The target is the von Willebrand factor type D (VWFD) domain of vitellogenin-3, a yolk protein precursor from Caenorhabditis elegans. The site spans several strands and neighbouring loops, where lysines and acidic residues surround hydrophobic side chains.

Target sequence: ATCKVGQSEVSTFDNVIYRAPLTTCYSLVAKDCSEQPRFAVLAKKINKNSEELLVKVVRREEEIVVKKSDDKFLVKVDEKKVNPTELEQYNIEILGDNLIVIRLPHGEVRFDGYTVKTNMPSVASQNQLCGLCGNNDGERDNEFMTADNYETEDVEEFHRSYLLKNEECE

The binder is a nanobody, starting as: EVQLVESGGGLVQPGGSLRLSCAASGFNIQYYKMSWVRQAPGKGLEWIGRIFVEGFTKYNPSLKSLVTISRDNSKNTLYLQMNSLRAEDTATYYCAREYNNDDSDEDTEGLYDYWGQGTTVTVSS

Every structure and outcome here is computed, and none rests on a binding measurement. Numbering runs sequentially along each chain, without an antibody scheme. Each candidate mutates the incumbent, the best binder so far.

## Candidate 1

Tyr31, in the binder's CDR1 loop, rests against target Leu164, Lys165 and Asn166. Is predicted binding lost with Tyr31Leu?

Prediction: No, it is preserved, and the starting design stays. Leucine still meets target Leu164 and Asn166, suggesting that the ring is dispensable.

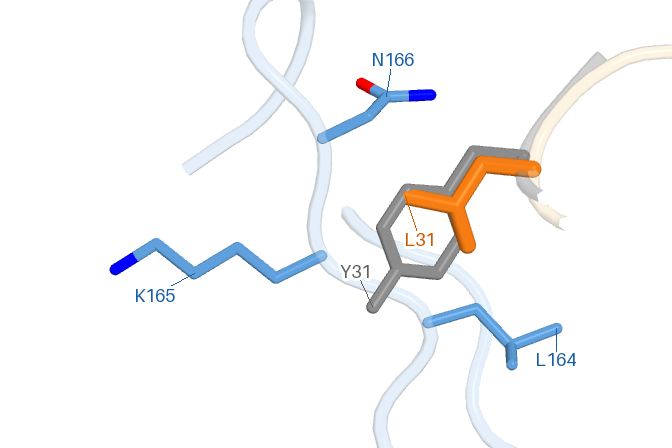
Tyr31Leu beside target Leu164, Lys165 and Asn166, with the old side chain gray, the new one orange and target residues blue. Throughout, dashed lines are the polar contacts of just the one model drawn; the text counts only contacts that most of the models share.

## Candidate 2

Asp103 in CDR3 forms a salt bridge with target Lys44 and a backbone hydrogen bond to Lys67. What would you anticipate from Asp103Tyr?

Prediction: An improvement, making this the incumbent. Tyrosine keeps the backbone bond, lies against target Lys44, Ile46 and Leu54, and bonds to the Lys45 backbone. Covering this nonpolar surface probably helps, while binder Asp102 takes over the salt bridge.

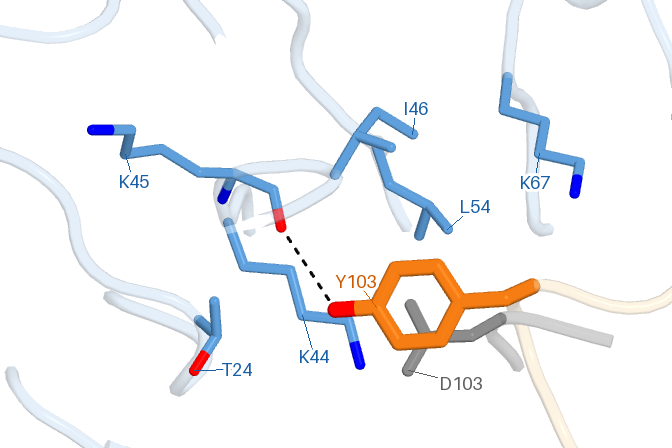
Asp103Tyr beside target Lys44, Lys45, Ile46 and Leu54.

## Candidate 3

Binder Tyr31 touches target residues 164 to 166, while Lys58 in CDR2 touches target Glu61 and pairs with Asp78. Imagine Tyr31Glu/Lys58Phe: how would its modelled affinity compare?

Prediction: Far lower than the incumbent's. Glu31 leaves target Leu164, and Phe58 meets target Arg60 and Glu61 without the salt bridge. Lost nonpolar contact and lost charge pairing could both contribute.

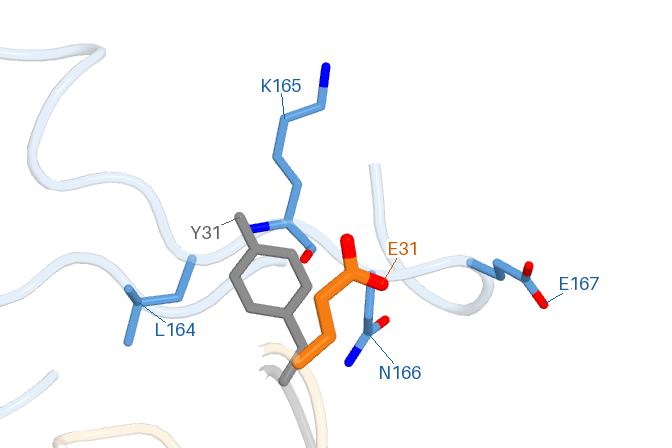
Tyr31Glu beside target Leu164 through Glu167.

## Candidate 4

Binder Tyr103 covers target Lys44, Ile46 and Leu54, and binder Thr108 hydrogen-bonds to target Glu79. Is Tyr103Asp/Thr108Ser expected to bind more tightly than the incumbent?

Prediction: No, less tightly. Serine keeps threonine's bonds, whereas aspartate trades the nonpolar contacts for a salt bridge to target Lys44, making it the likelier cause.

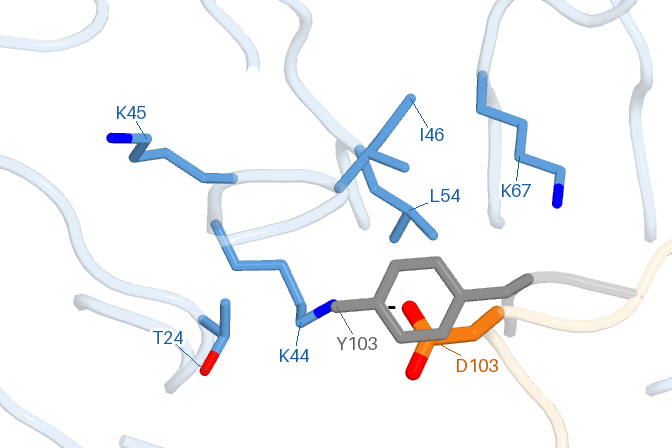
Tyr103Asp beside target Lys44, Ile46 and Leu54.

## Candidate 5

Binder Phe52 leans on target Glu63, while binder Glu98 has no stable contact. If we swap in Phe52Leu/Glu98His, does the modelled hold change?

Prediction: Yes, the binder holds on better and becomes the incumbent. Leu52 adds contact with target Val58, His98 hydrogen-bonds to target Glu79, and binder Arg50 pairs with target Asp78. Removing a negative charge near this acidic loop may help, though neither mutation is tested alone.

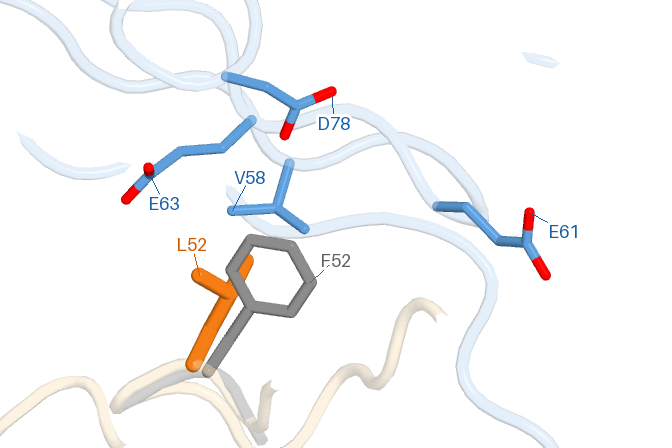
Phe52Leu beside target Val58, Glu61, Glu63 and Asp78.

## Candidate 6

Binder Tyr99 and Asn100 only graze target Glu79 and Glu168, respectively. Is predicted binding lost with Tyr99Lys/Asn100Asp?

Prediction: No, it improves, and both mutations are kept. Lys99 merely brushes target Glu168. Asp100 pairs with target Lys44 and bonds through its backbone to Glu168, despite their like charges. Binder Tyr31 and Tyr32 also gain hydrogen bonds, so the benefit may be distributed.

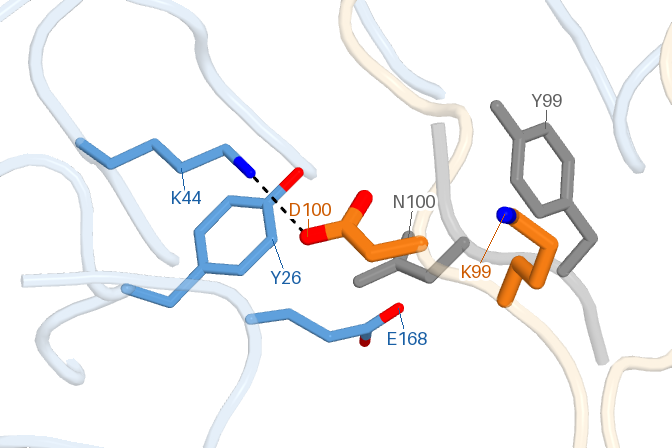
Tyr99Lys/Asn100Asp beside target Tyr26, Lys44 and Glu168.

## Candidate 7

Binder Tyr31 contacts target Leu164 and Asn166, and binder Tyr103 covers target Lys44, Ile46 and Leu54. If you tried Tyr31Leu/Tyr103Asp, what would you expect?

Prediction: Essentially no change, so the incumbent stays. Leu31 keeps both partners, while Asp103 exchanges packing for a salt bridge to target Lys44. The contacts do not explain why that exchange is tolerated here.

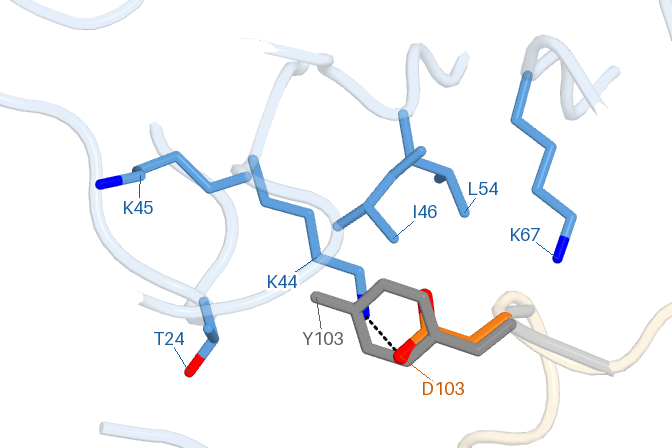
Tyr103Asp beside target Lys44, Ile46 and Leu54.

## Candidate 8

Binder Tyr31 contacts target Leu164 and Asn166, while binder Val53 scarcely reaches that leucine. Is Tyr31Leu/Val53Pro predicted to bind more tightly?

Prediction: Yes, slightly, and it becomes the incumbent. Leu31 lies against both partners, and Pro53 makes no lasting contact. Since Tyr31Leu alone was neutral earlier, proline may help by stiffening CDR2, which the contacts cannot confirm.

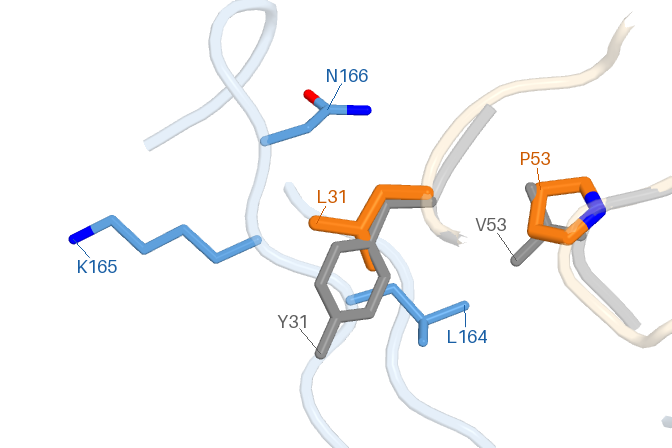
Tyr31Leu/Val53Pro beside target Leu164, Lys165 and Asn166.

## Candidate 9

Binder Gly26 grazes target Glu167, and binder Lys58 touches target Glu61 and pairs with Asp78. Picture a version differing only by Gly26His/Lys58Arg: how would its computed affinity compare?

Prediction: Roughly unchanged, and neither mutation is kept. Histidine remains peripheral and arginine preserves the salt bridge, so either positive side chain appears to serve.

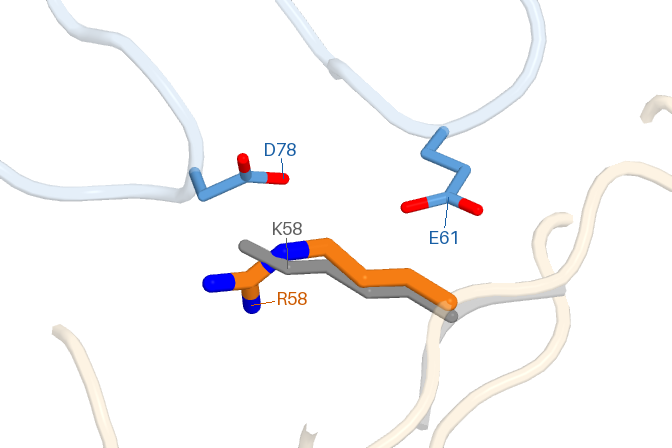
Lys58Arg beside target Glu61 and Asp78.

## Candidate 10

Binder Phe56 covers target Pro37 through Ala40, Val58 and Arg60. Binder Glu106 pairs with target Lys81 and bonds through its backbone to Lys76. Does Phe56Met/Glu106Arg alter the predicted hold?

Prediction: Not really, and the incumbent stands. Methionine still covers target Phe39, Ala40 and Val58, and arginine loses the salt bridge but keeps the backbone bond. Those surviving contacts may suffice.

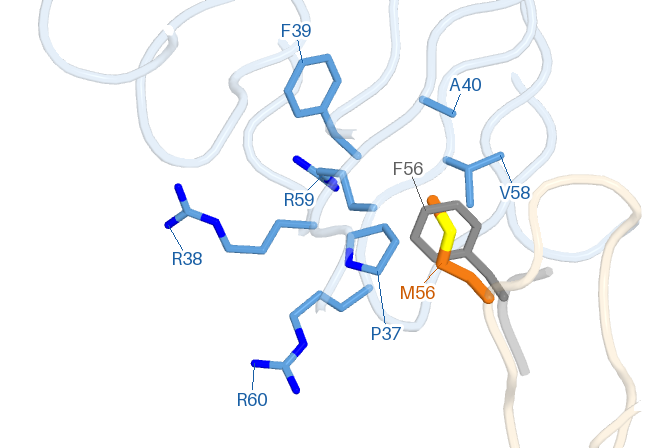
Phe56Met beside target Pro37 through Ala40, Val58 and Arg60.

## Candidate 11

Binder Asp100 engages target Lys44 and Glu168, and the backbone of binder Ser104 bonds to target Lys76. Is predicted binding lost with Asp100Asn/Ser104Asp?

Prediction: Yes, it declines. Asn100 bonds to target Glu168 but loses its salt bridge. Asp104 pairs with target Lys67, yet binder positions 101 and 104 both lose backbone bonds to target Lys76, suggesting a less well seated CDR3.

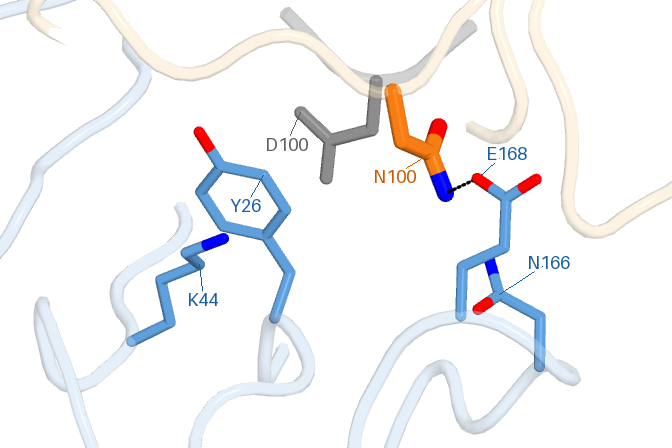
Asp100Asn beside target Tyr26, Lys44, Asn166 and Glu168.

## Candidate 12

Binder Leu31 meets target Leu164 and Asn166, and binder Tyr103 covers target Lys44, Ile46 and Leu54. What would you anticipate from Leu31Tyr/Tyr103Asp?

Prediction: A slight decline. Tyr31 touches target Leu164 and Lys165 but lacks the backbone bond to Asn166. Asp103 pairs with target Lys44 and gives up the nonpolar patch. Either loss could matter.

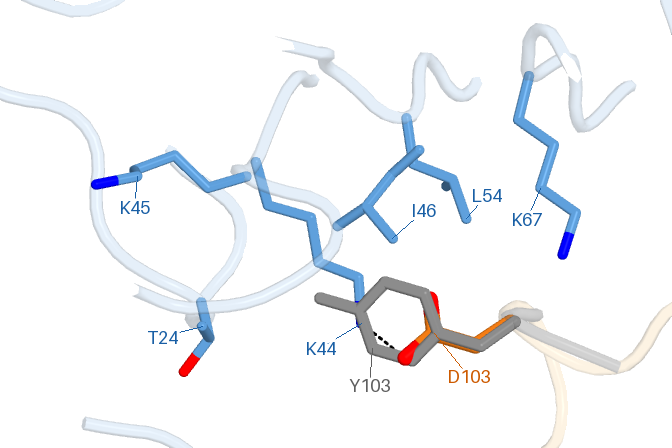
Tyr103Asp beside target Lys44, Ile46 and Leu54.

## Candidate 13

Binder Lys58 and Asp105 form salt bridges with target Asp78 and Lys67, respectively. Imagine Lys58Tyr/Asp105Tyr: how would its modelled affinity compare?

Prediction: Comparable, leaving the incumbent in place. Tyr58 lies along target Glu61 through Glu63, and Tyr105 along target Leu74 through Lys76 and Lys81. Both hydrogen-bond to the target backbone, and these additions plausibly offset the lost salt bridges.

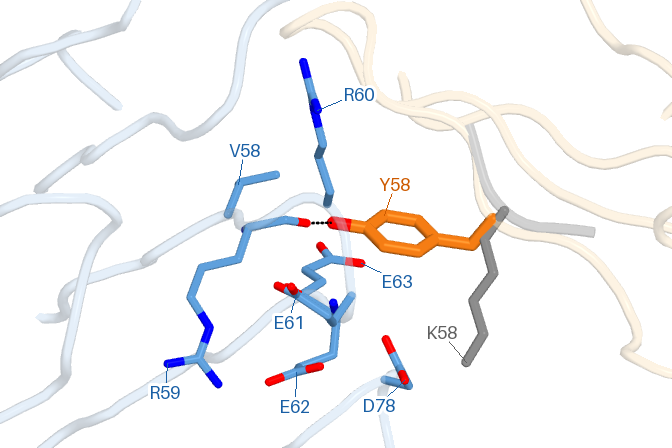
Lys58Tyr beside target Arg59, Glu61 through Glu63 and Asp78.

## Candidate 14

Binder Asp100 engages target Lys44 and Glu168, and binder Thr108 bonds to target Glu79. Is Asp100Asn/Thr108Ser expected to bind more tightly?

Prediction: No, about as tightly, so it is not adopted. Asn100 hardly reaches either partner, while Ser108 bonds to target Lys76 as well as Glu79. Either the salt bridge matters little or new contacts compensate.

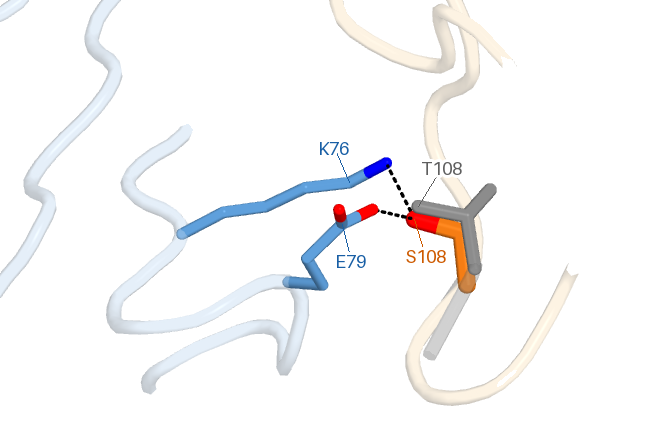
Thr108Ser beside target Lys76 and Glu79.

## Candidate 15

Binder Tyr103 covers target Lys44, Ile46 and Leu54 and bonds to Lys45 and Lys67. If we swap in Tyr103Val, does the computed hold differ?

Prediction: Not really, and tyrosine stays. Valine keeps just the contact with target Leu54 and the backbone bond to Lys67, suggesting that a small uncharged side chain is enough.

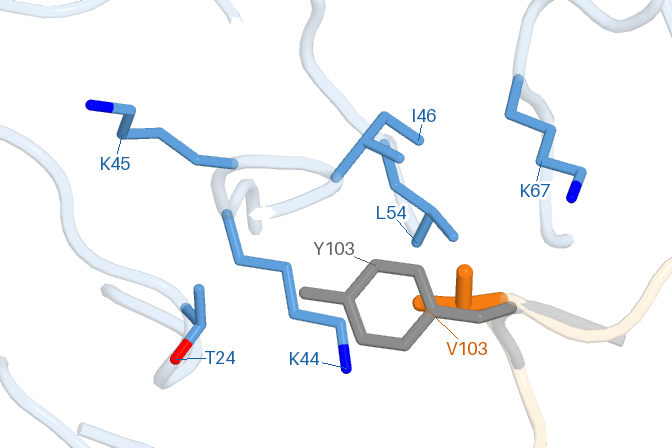
Tyr103Val beside target Ile46, Leu54 and Lys67.

## Candidate 16

Binder Tyr103 again starts against target Lys44, Ile46 and Leu54. Is predicted binding lost with Tyr103Gln?

Prediction: No, it is preserved, with no change of incumbent. Glutamine touches target Ile46 and Leu54 and bonds to the Ile46 backbone. Unlike aspartate, tyrosine, valine and glutamine are all uncharged and reach Leu54, which may be what counts.

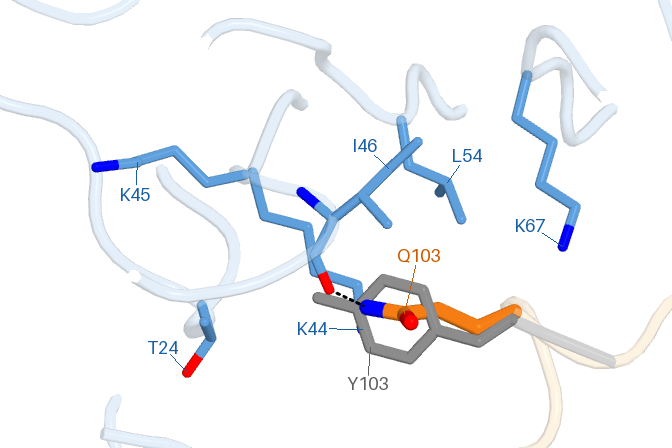
Tyr103Gln beside target Ile46, Leu54 and Lys67.

## Candidate 17

Binder Phe56 covers the patch around target Phe39 and Val58, and binder Tyr103 the one around target Leu54. If you tried Phe56Thr/Tyr103Asp, what would you expect?

Prediction: A decline. Thr56 reaches only target Val58, and Asp103 returns to pairing with target Lys44. Reduced nonpolar coverage is the likely cause, though each mutation's share is unknown.

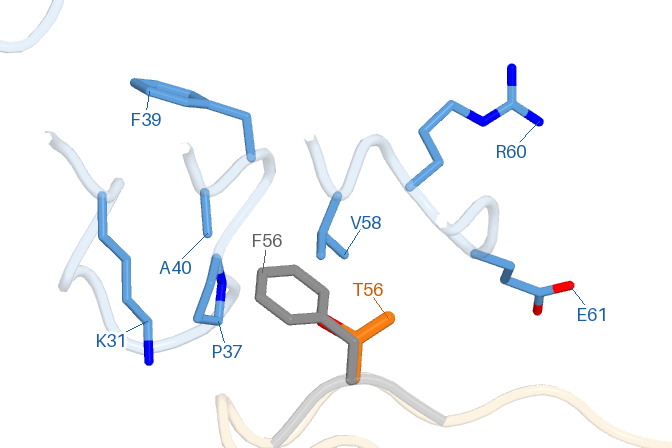
Phe56Thr beside target Pro37, Phe39, Ala40 and Val58.

## Candidate 18

Binder Asp100 engages target Lys44 and Glu168, and binder Glu106 engages target Lys76 and Lys81. Consider Asp100Asn/Glu106Asp: how would its predicted affinity compare?

Prediction: Lower than the incumbent's. Both new residues only skim the target. Asn100 and Arg106 each appeared in a neutral candidate, so the lost backbone bond from position 106 to target Lys76 is a plausible cause.

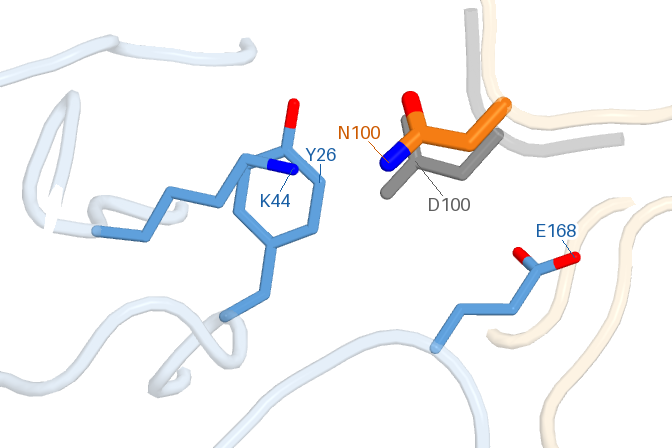
Asp100Asn beside target Tyr26, Lys44 and Glu168.

## Candidate 19

Binder Tyr32 lies against target Asn166 and Glu168 and hydrogen-bonds to Glu167, while binder Glu109 touches target Lys80. With Tyr32Thr/Glu109Lys swapped in, does the modelled hold change?

Prediction: Yes, it weakens. Neither new residue keeps a stable contact. Threonine is probably too short, and lysine may be repelled by target Lys80, but the effects cannot be separated.

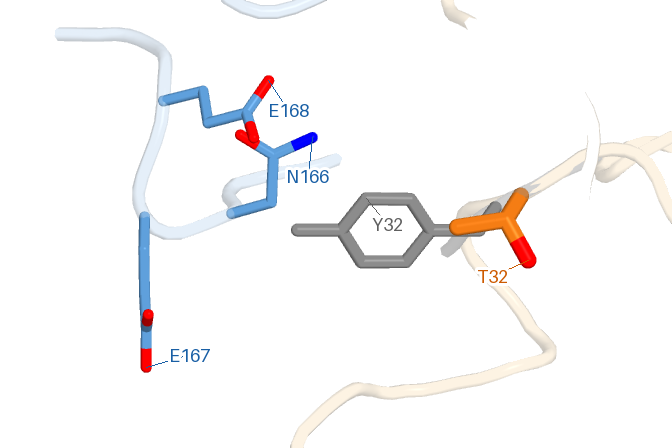
Tyr32Thr beside target Asn166, Glu167 and Glu168.

## What the predictions favor

Candidate 8 is the overall best and is predicted to bind far better than the start, with a confidently modelled interface. It carries Tyr31Leu/Phe52Leu/Val53Pro/Glu98His/Tyr99Lys/Asn100Asp/Asp103Tyr.

Final sequence: EVQLVESGGGLVQPGGSLRLSCAASGFNIQLYKMSWVRQAPGKGLEWIGRILPEGFTKYNPSLKSLVTISRDNSKNTLYLQMNSLRAEDTATYYCARHKDNDYSDEDTEGLYDYWGQGTTVTVSS

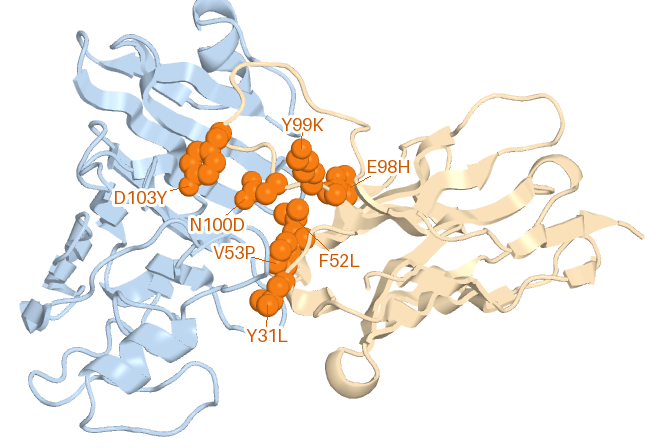
The final complex, with the target pale blue, the binder pale orange and side chains that differ from the start as orange spheres.

In CDR1, the predictions favor leucine or tyrosine at 31 against target Leu164, and Tyr32 reaching target Glu167. In CDR2, they favor Leu52, perhaps Pro53, and a sizeable nonpolar residue at 56, phenylalanine or methionine. Binder Lys33, Arg50, Lys58 and Lys64 complement the target's acidic Glu61, Glu63, Asp78 and Glu79, although arginine or tyrosine also appears acceptable at 58.

In CDR3, they favor an uncharged residue at 103 touching target Leu54, the preference best supported by single mutations. They also favor backbone bonds to target Lys76, with His98 and a hydroxyl side chain at 108 bonding to target Glu79. Lys99 and Asp100 are favored as a pair.

Aspartate at binder position 103 is generally best avoided. On the weaker evidence of paired mutations, so are Glu31 with Phe58, Thr32 with Lys109, a small polar residue at 56, and aspartates at 104 or 106 that may draw the CDR3 backbone away from target Lys76.